Engineer: The target is a phosphoribulokinase/uridine kinase domain-containing protein from Actinomycetes: MTQRVQTVEDLAQLVEAQRSKRPFVVAIAGRGGAGKSTVAHQLAMRLIDSAVVPLDDFLVKASMLAPRVEDHFDLLRVEREVLISFTQGLPFNYRRLDWDTGLLVPIDGVIDSTLIVLEGICAFEPPLEAYVDLSVWVDTPANVATERGRERDEGTENVHHWDVWERQDTDFLARRQPERRASVVISGS

The starting design is a 65-residue minibinder: MDYAELERLFAAHGLDVARAHFESRRFPFRGADGRNYSLVIKTFRVKDPDGRPWVVVLPPIIPED

A model of the two together, with the target as the first chain:
Amino acid sequence: MTQRVQTVEDLAQLVEAQRSKRPFVVAIAGRGGAGKSTVAHQLAMRLIDSAVVPLDDFLVKASMLAPRVEDHFDLLRVEREVLISFTQGLPFNYRRLDWDTGLLVPIDGVIDSTLIVLEGICAFEPPLEAYVDLSVWVDTPANVATERGRERDEGTENVHHWDVWERQDTDFLARRQPERRASVVISGS
Amino acid sequence: MDYAELERLFAAHGLDVARAHFESRRFPFRGADGRNYSLVIKTFRVKDPDGRPWVVVLPPIIPED
């Protein structure tokens, strides 16, 4: 049964109540522009021994206009470079998309946390869903999320894609119903 | 420091906190009083528009039991 929380502090309390010493995965999803990154950072800042892994690091630049939003991300690489090691209690180092060059580069250092926050619209989609201990949907109206994203990308080439991305997110929600599948819902507004 | 303050501070230096990689690390230590403590260090790693890397370290804390 999906539970709604009002604040990130309430979300942190839920996480701590379910968290154990073993590796723990929180997945935070929402529309592009919904405030997922803000929620993920605020949550992780309230938790000890945590890290945020944004799925934007796994965007496939050649596929960013593919019809399905799931195909924008290399989810198998998330499993291979993050989740397999993390769930074994091992430190990990993954490659991320360098926005400036379009190439994959290693992150600086090694993540050696007992909790990670996966953040992205596909954060609890297959194959990732099998590793998720707590799923969170950031509930923000489509028009609000899109306007935020367009404003953030103002002056860049990406500003012209937000109408398409909004439609792709809407199609994803209709097909996958992440807001109904999430364990927790929090407002992104 | 709350997140809104961090956003403003990042923006004042041309940084986008939403693109930052956050980590909170715990370092256990034994105090001179014989008790166990944790030092908590929180960091954001981010690149500016010129591709220059930044590491922002929040004030370290020792949480109360």
């Amino acid at each position: 049964m999906t539970q709604r929380v009002q604040t990130v502090e309430d979300l942190a309390q839920l996480v701590e109540a379910q968290r154990s010493k073993r590796p723990f995965v929180v997945a935070i999803a929402g529309r592009g522009g919904a405030g997922k990154s803000t929620v993920a950072h605020q949550l992780a800042m309230r938790l000890i021994d945590s890290a945020v892994v944004p799925l934007d690091d796994f965007l496939v630049k050649a596929s960013m206009l593919a019809p399905r939003v799931e195909d924008h991300f290399d989810l198998l690489r998330v499993e291979r470079e993050v989740l397999i090691s993390f769930t074994q209690g091992l430190p990990f180092n993954y490659r991320r998309l360098d926005w400036d060059t379009g190439l994959l580069v290693p992150i600086d250092g090694v993540i050696d946390s007992t909790l990670i926050v996966l953040e992205g619209i596909c954060a609890f989609e297959p194959p990732l869903e099998a590793y998720v201990d707590l799923s969170v949907w950031v509930d923000t109206p489509a028009n609000v999320a899109t306007e935020r994203g367009r404003e953030r990308d103002e002056g860049t080439e990406n500003v012209h894609h937000w109408d398409v991305w909004e439609r792709q997110d809407t199609d994803f929600l209709a097909r996958r119903q992440p807001e109904r599948r999430a364990s927790v819902v929090i407002s992104g507004s | 420091m709350d997140y809104a303050e961090l956003e403003r501070l990042f923006a004042a230096h041309g940084l986008d906190v939403a693109r930052a990689h956050f980590e909170s690390r715990r370092f256990p230590f034994r105090g001179a009083d014989g008790r166990n403590y944790s030092l908590v260090i929180k960091t954001f790693r981010v690149k500016d528009p010129d591709g220059r890397p930044w590491v922002v370290v929040l004030p370290p804390i020792i949480p109360e039991d």

Where do they meet?

Analyst: The binder's first strand, around Phe22 and Ser24, pairs backbone to backbone with target Asp49, Ser50 and Val52. Binder Tyr3, Phe22 and Phe44 gather around Met45 on a target helix, while binder Arg26, Val40 and Pro63 meet Ile48 in the following target loop. All structures and outcomes here are predictions, not experimental findings.

Engineer: What does Val40Ala do in the binder's second strand?

Analyst: It is expected to reduce affinity. Valine rests against target Ile48, which the shorter alanine hardly reaches, so the likely cost is lost hydrophobic packing. Val40 stays.

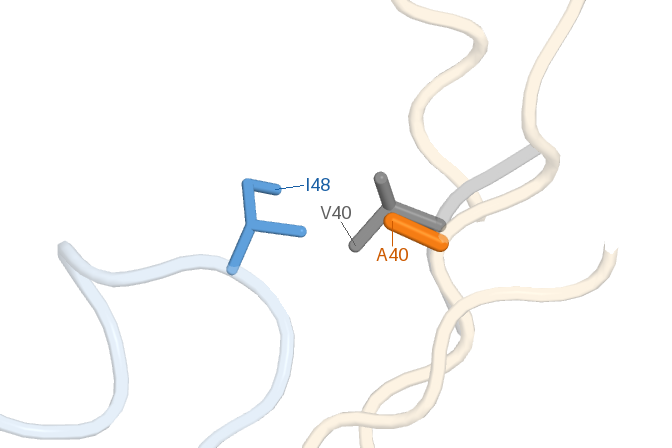
Val40Ala beside target Ile48, with the old side chain in gray, the new one in orange and the target in blue. Throughout, dashed lines are the polar contacts of just the one model drawn; the text counts only contacts that most of the models share.

Engineer: What about Ser24Arg/Leu39Val/Lys42Ser, across both strands?

Analyst: Predicted binding is essentially unchanged, so the starting design stands. Arg24 keeps the strand pairing and trades serine's hydrogen bonds to the target backbone at Leu47 and Asp49 for one at Met45, adding packing against Met45 and Ile48. Ser42 loses lysine's bond to that same Met45 backbone, and binder position 39 makes no lasting contact. Gains and losses may cancel.

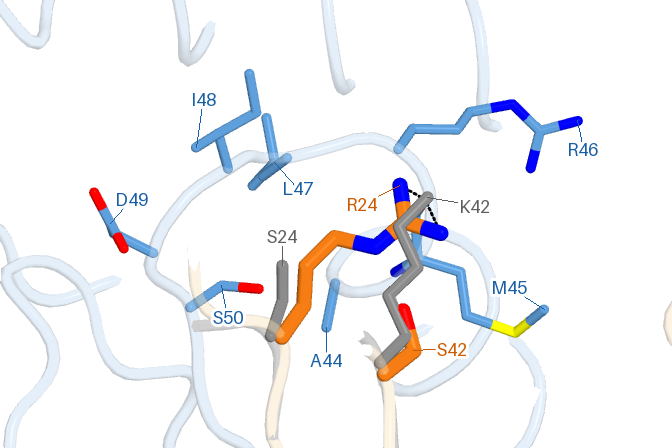
Ser24Arg and Lys42Ser with target residues Ala44 through Ser50.

Engineer: And Leu58Lys, in a binder loop?

Analyst: Predicted binding is greatly reduced. Leucine only grazes target Met45, and the variant has no reliable bound arrangement, so contacts explain little. Perhaps the leucine supports the binder's own fold.

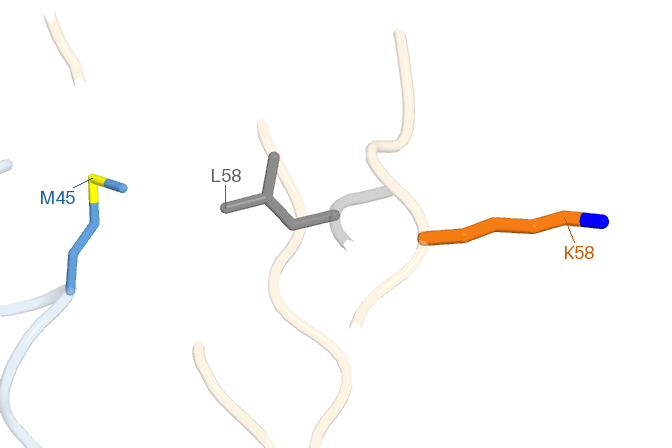
Leu58Lys near target Met45.

Engineer: How does Leu6Ala/Ala18Ser/Phe22Ile fare?

Analyst: It is expected to reduce affinity sharply, and the binder cannot be placed with confidence. Originally, Leu6 in its first helix touches target Met45, loop residue Ala18 bonds through its backbone to target Ser37, and Phe22 covers target Ala44, Met45 and Val52. Shrinking two hydrophobic side chains could undermine that patch, but no single replacement can be blamed.

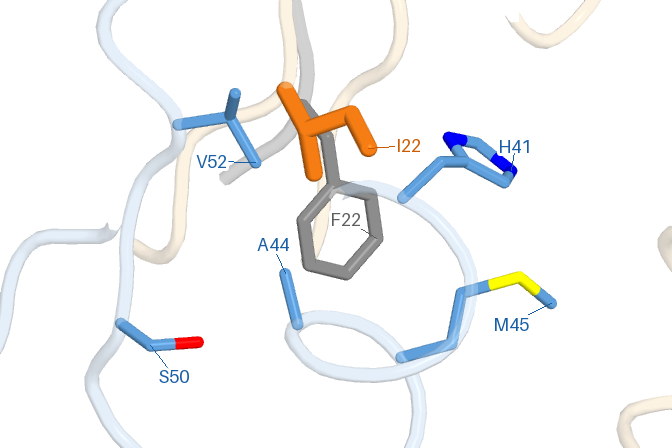
Phe22Ile with target His41, Ala44, Met45, Ser50 and Val52.

Engineer: What happens with Ser24Asn?

Analyst: Predicted binding is improved, making this the best design so far. Asn24 preserves the strand pairing while its side chain hydrogen-bonds to the target backbone at Ala44, Met45 and Leu47. The amide reaches farther than serine's hydroxyl and appears to suit the exposed backbone where the target helix ends. Binder Lys42 gives up its bond there, and Phe22 takes over from Phe44 against target His41.

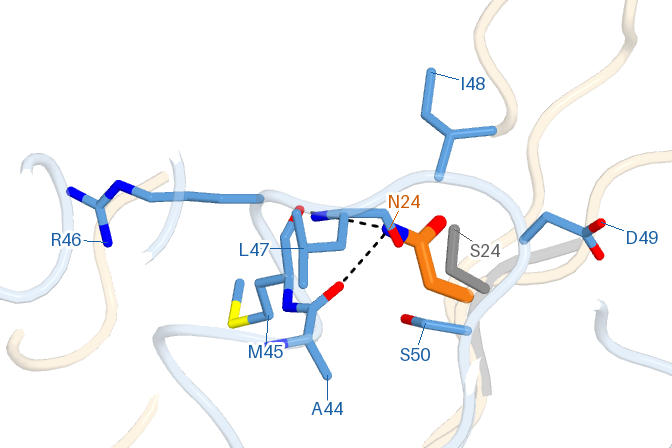
Ser24Asn with target residues Ala44 through Ser50.

Engineer: With Asn24 carried forward, what does neighboring Glu23Gln do?

Analyst: A large reduction in affinity is expected. Glutamate lies against target Ala51, and glutamine is similar in size but uncharged. No trustworthy complex emerges to explain the drop, and Glu23 remains.

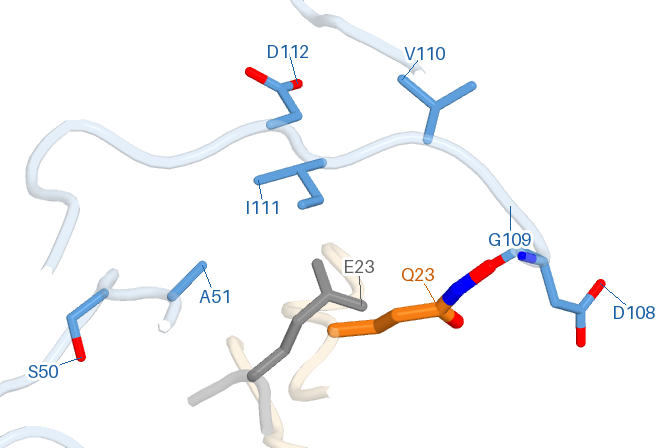
Glu23Gln with target Ser50, Ala51 and Asp108 through Asp112.

Engineer: And Lys47Arg, in the second strand?

Analyst: This replacement is expected to enhance affinity, and it is kept. Both side chains sit near the like charge of target Arg96, but arginine also forms a salt bridge with target Asp108. Its longer reach and broad charged tip probably help offset the repulsion.

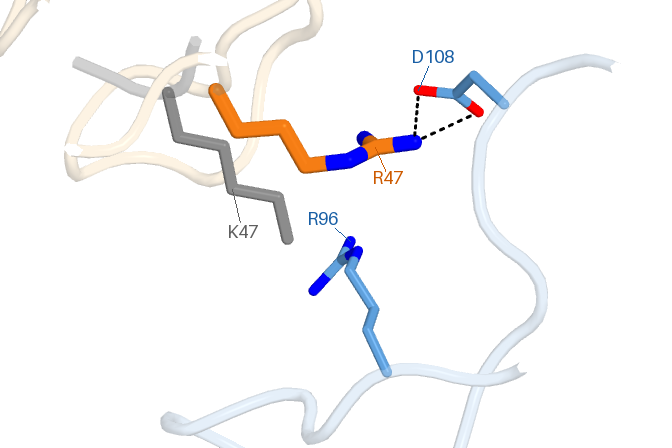
Lys47Arg with target Arg96 and Asp108.

Engineer: What does Glu23Gln do now that Arg47 is present?

Analyst: Predicted binding is again strongly reduced. Glutamate only brushes the target here, whereas glutamine packs against target Ala51 and Ile111 and hydrogen-bonds to the backbone of Val110. These added contacts do not account for the loss, and the replacement is dropped.

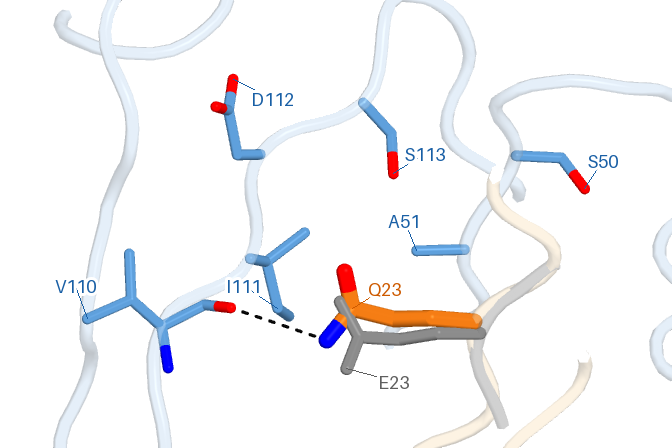
Glu23Gln with target Ser50, Ala51 and Val110 through Ser113.

Engineer: How about the combination Phe22Tyr/Glu23Gln/Val46Leu?

Analyst: It is expected to reduce affinity substantially. Tyr22 retains phenylalanine's contacts, Gln23 gains hydrogen bonds to target Val110, Asp112 and Ser113, and position 46 in the second strand has no stable target contact either way. Binder Tyr3 loses its hydrogen bond to target His41, which may contribute, but the cause is unresolved.

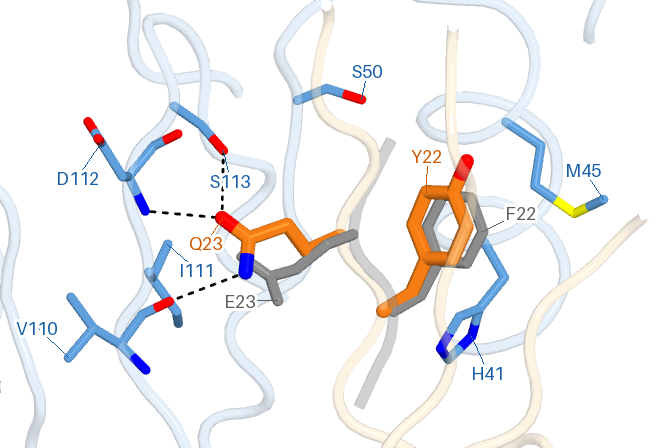
Phe22Tyr and Glu23Gln with target His41, Met45, Ser50 and Val110 through Ser113.

Engineer: And the combination Val17Leu/Phe22Tyr/Glu23Gln?

Analyst: Predicted binding is improved, and all three enter the best design so far. Gln23 packs against target Ala51 and Ile111 and bonds to the backbone of Val110 and Asp112. Tyr22 keeps the strand pairing and covers target Ala44 and Met45, though no longer His41 or Val52. Asn24 rearranges, releasing target Met45 and gaining side-chain contacts with Ile48 through Ser50.

Binder loop residue 17 only skims target His41, as valine or leucine. This step differs from the previous one just at positions 17 and 46, so context seems to matter, although their contacts do not explain the reversal.

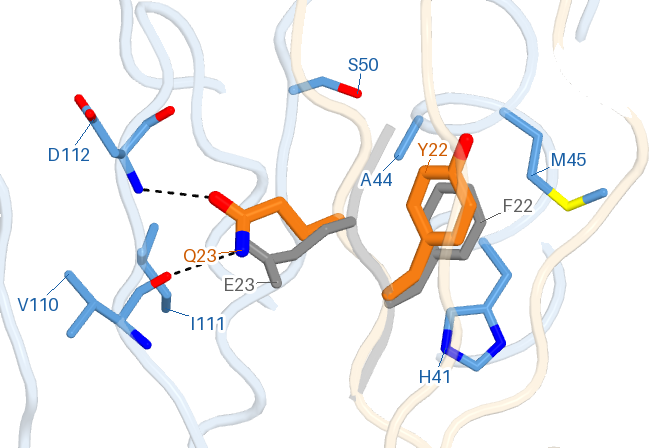
Phe22Tyr and Glu23Gln with target His41, Ala44, Met45, Ser50 and Val110 through Asp112.

Engineer: From that design, what does Arg19Trp/Asn24Lys/Pro63Val do?

Analyst: Expected affinity falls steeply, with no dependable placement of the binder. In its loops, Arg19 sits near the like charge of target Arg152, and Pro63 lightly touches target Ile48. Lysine cannot reproduce the amide bonding of Asn24, a plausible cause that this step does not isolate.

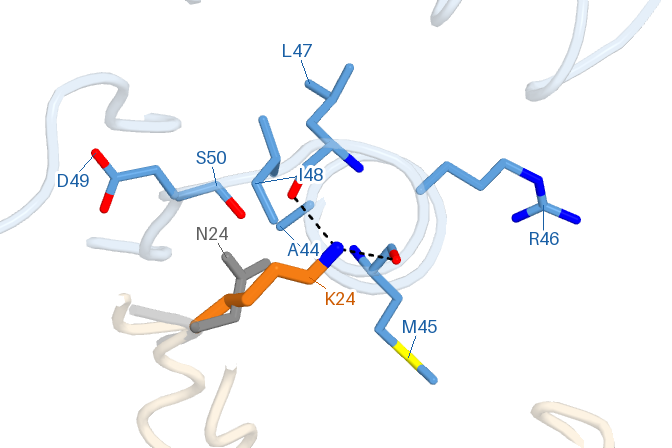
Asn24Lys with target residues Ala44 through Ser50.

Engineer: What about Asn24Gly alone?

Analyst: Predicted binding is reduced. Glycine keeps the backbone pairing with target Ser50 but loses the side-chain bonds to Ala44, Leu47, Asp49 and Ser50, along with packing against Ile48. That suggests the side chain contributes beyond the strand pairing.

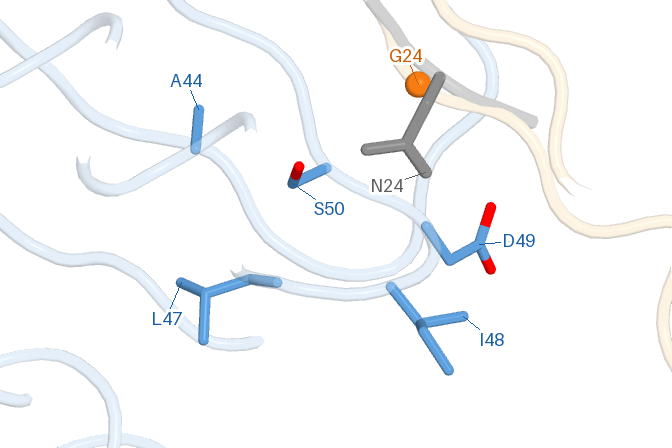
Asn24Gly with target Ala44 and Leu47 through Ser50.

Engineer: And Asn24Phe?

Analyst: This is expected to reduce affinity severely. The ring lies against target Ile48 and Asp49 but cannot replace the amide's hydrogen bonds. Binder Gln23 also loses its contacts with target Ala51, Ile111 and Asp112, so the bulk may disturb its neighbor. Asn24 stays.

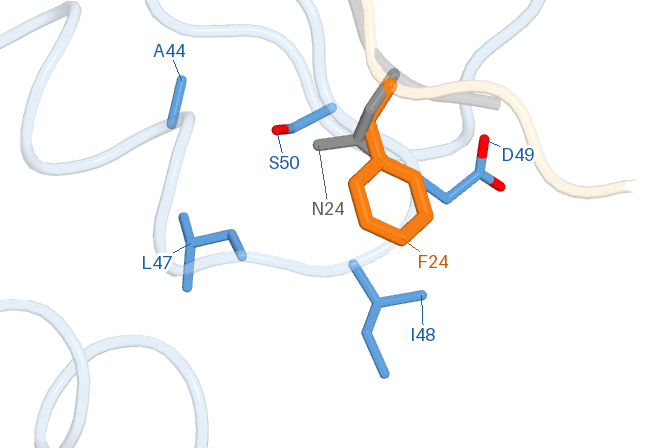
Asn24Phe with target Ala44 and Leu47 through Ser50.

Engineer: How does Gln23Ile compare?

Analyst: Predicted binding is much reduced. Isoleucine still meets target Ile111 but loses the packing against Ala51 and the bonds to the Val110 and Asp112 backbone. Binder Asn24 also releases target Ala44. A new salt bridge from binder Arg26 to target Asp49 apparently cannot compensate.

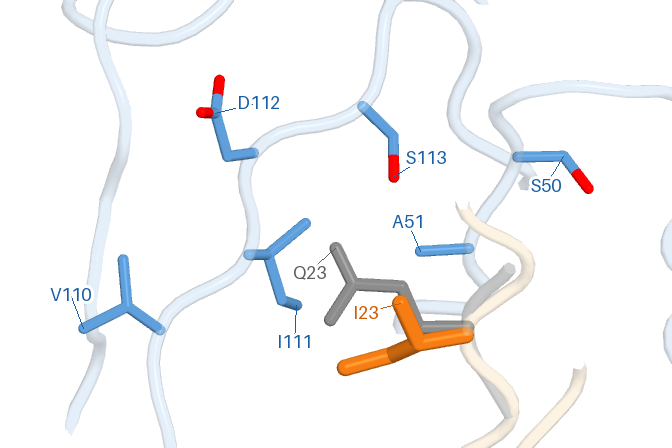
Gln23Ile with target Ser50, Ala51 and Val110 through Ser113.

Engineer: What comes of Arg19Pro/Phe44Glu/Arg47Gln?

Analyst: A major loss of affinity is predicted, and the bound structure is uncertain. Glutamate puts a charge where Phe44 covers target His41 and Met45, glutamine cannot keep Arg47's salt bridge to target Asp108, and proline constrains the binder loop near target Arg152. Any of these could contribute.

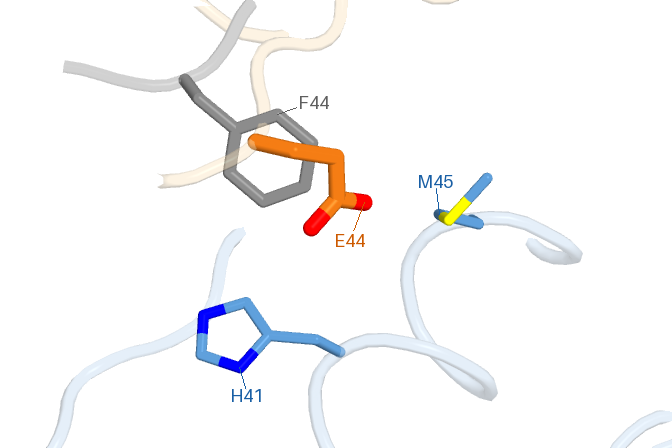
Phe44Glu with target His41 and Met45.

Engineer: And Leu6His, in the first helix?

Analyst: Predicted binding is heavily reduced. Histidine makes fuller contact with target Met45 than leucine now does, but binder Tyr3 loses its hydrogen bond to target His41. A polar ring may fit poorly in this hydrophobic cluster, so Leu6 stays.

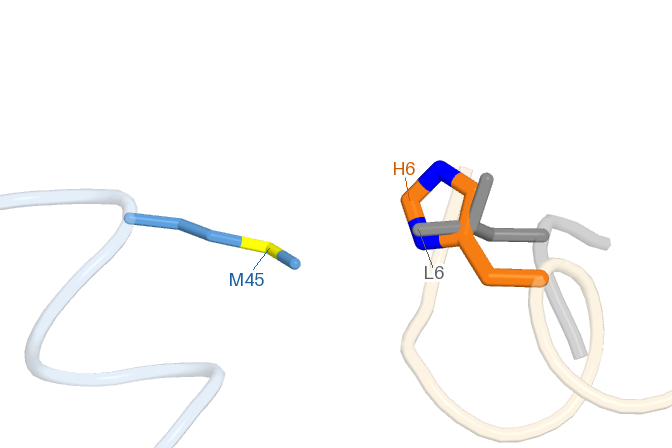
Leu6His beside target Met45.

Engineer: What does His21Asn do in the first strand?

Analyst: It is expected to reduce affinity. Asparagine keeps the hydrogen bond to target Asp57 and adds one to Tyr94, but loses histidine's packing against target Pro54. The ring's contact seems worth more than the extra bond, and His21 is retained.

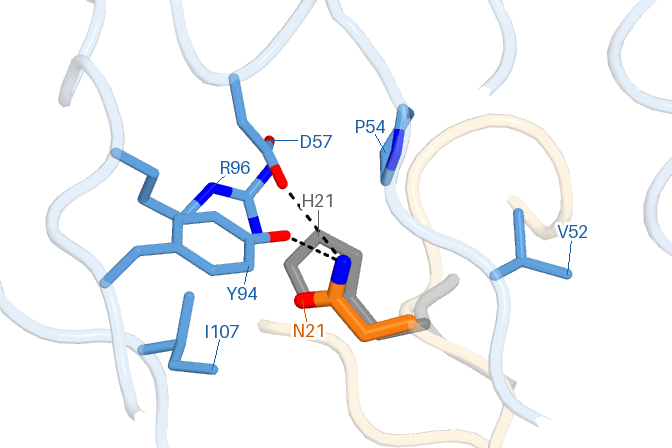
His21Asn with target Val52, Pro54, Asp57, Tyr94, Arg96 and Ile107.

Engineer: Which design is best overall?

Analyst: The one carrying Val17Leu/Phe22Tyr/Glu23Gln/Ser24Asn/Lys47Arg. Its predicted binding is greatly improved over the start, and its interface is modelled with confidence. Its sequence is: MDYAELERLFAAHGLDLARAHYQNRRFPFRGADGRNYSLVIKTFRVRDPDGRPWVVVLPPIIPED

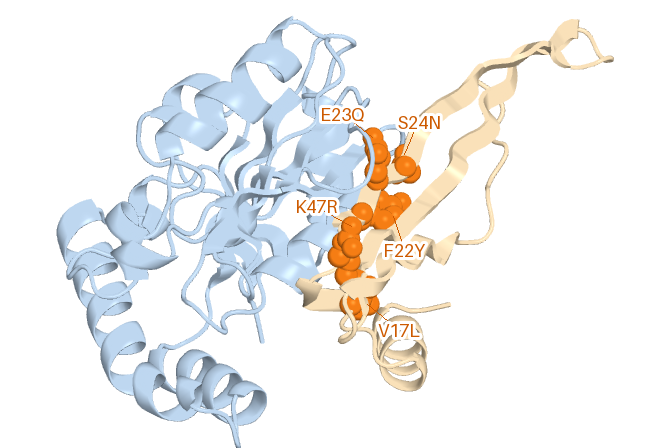
The whole final complex, with the target in pale blue, the binder in pale orange and side chains that differ from the start as orange spheres.

Engineer: What does this target want from a binder?

Analyst: The predictions favor a strand that pairs with target Ser50 and Val52, with binder positions 21 to 24 at the center. Position 24 does best with asparagine, whose compact amide bonds to the target backbone around the helix end. At 21, histidine combines packing against target Pro54 with a bond to Asp57, and at 22 an aromatic ring covers target Ala44 and Met45. Gln23 reaches the backbone of the target's Val110 to Asp112 loop, but is favored over glutamate only alongside binder Leu17 and Tyr22.

Around that strand, they favor hydrophobic cover: binder Tyr3 and Phe44 over target His41 and Met45, and Val40 against target Ile48. They also favor arginine at binder position 47, paired with target Asp108.

They disfavor glycine or a bulky ring at binder position 24, isoleucine at 23, smaller side chains at 21 and 40, and the polar replacements tried at Leu6 and Leu58, however lightly those leucines touch the target. Extra contacts alone are a poor guide, since several variants gain them while predicted binding falls.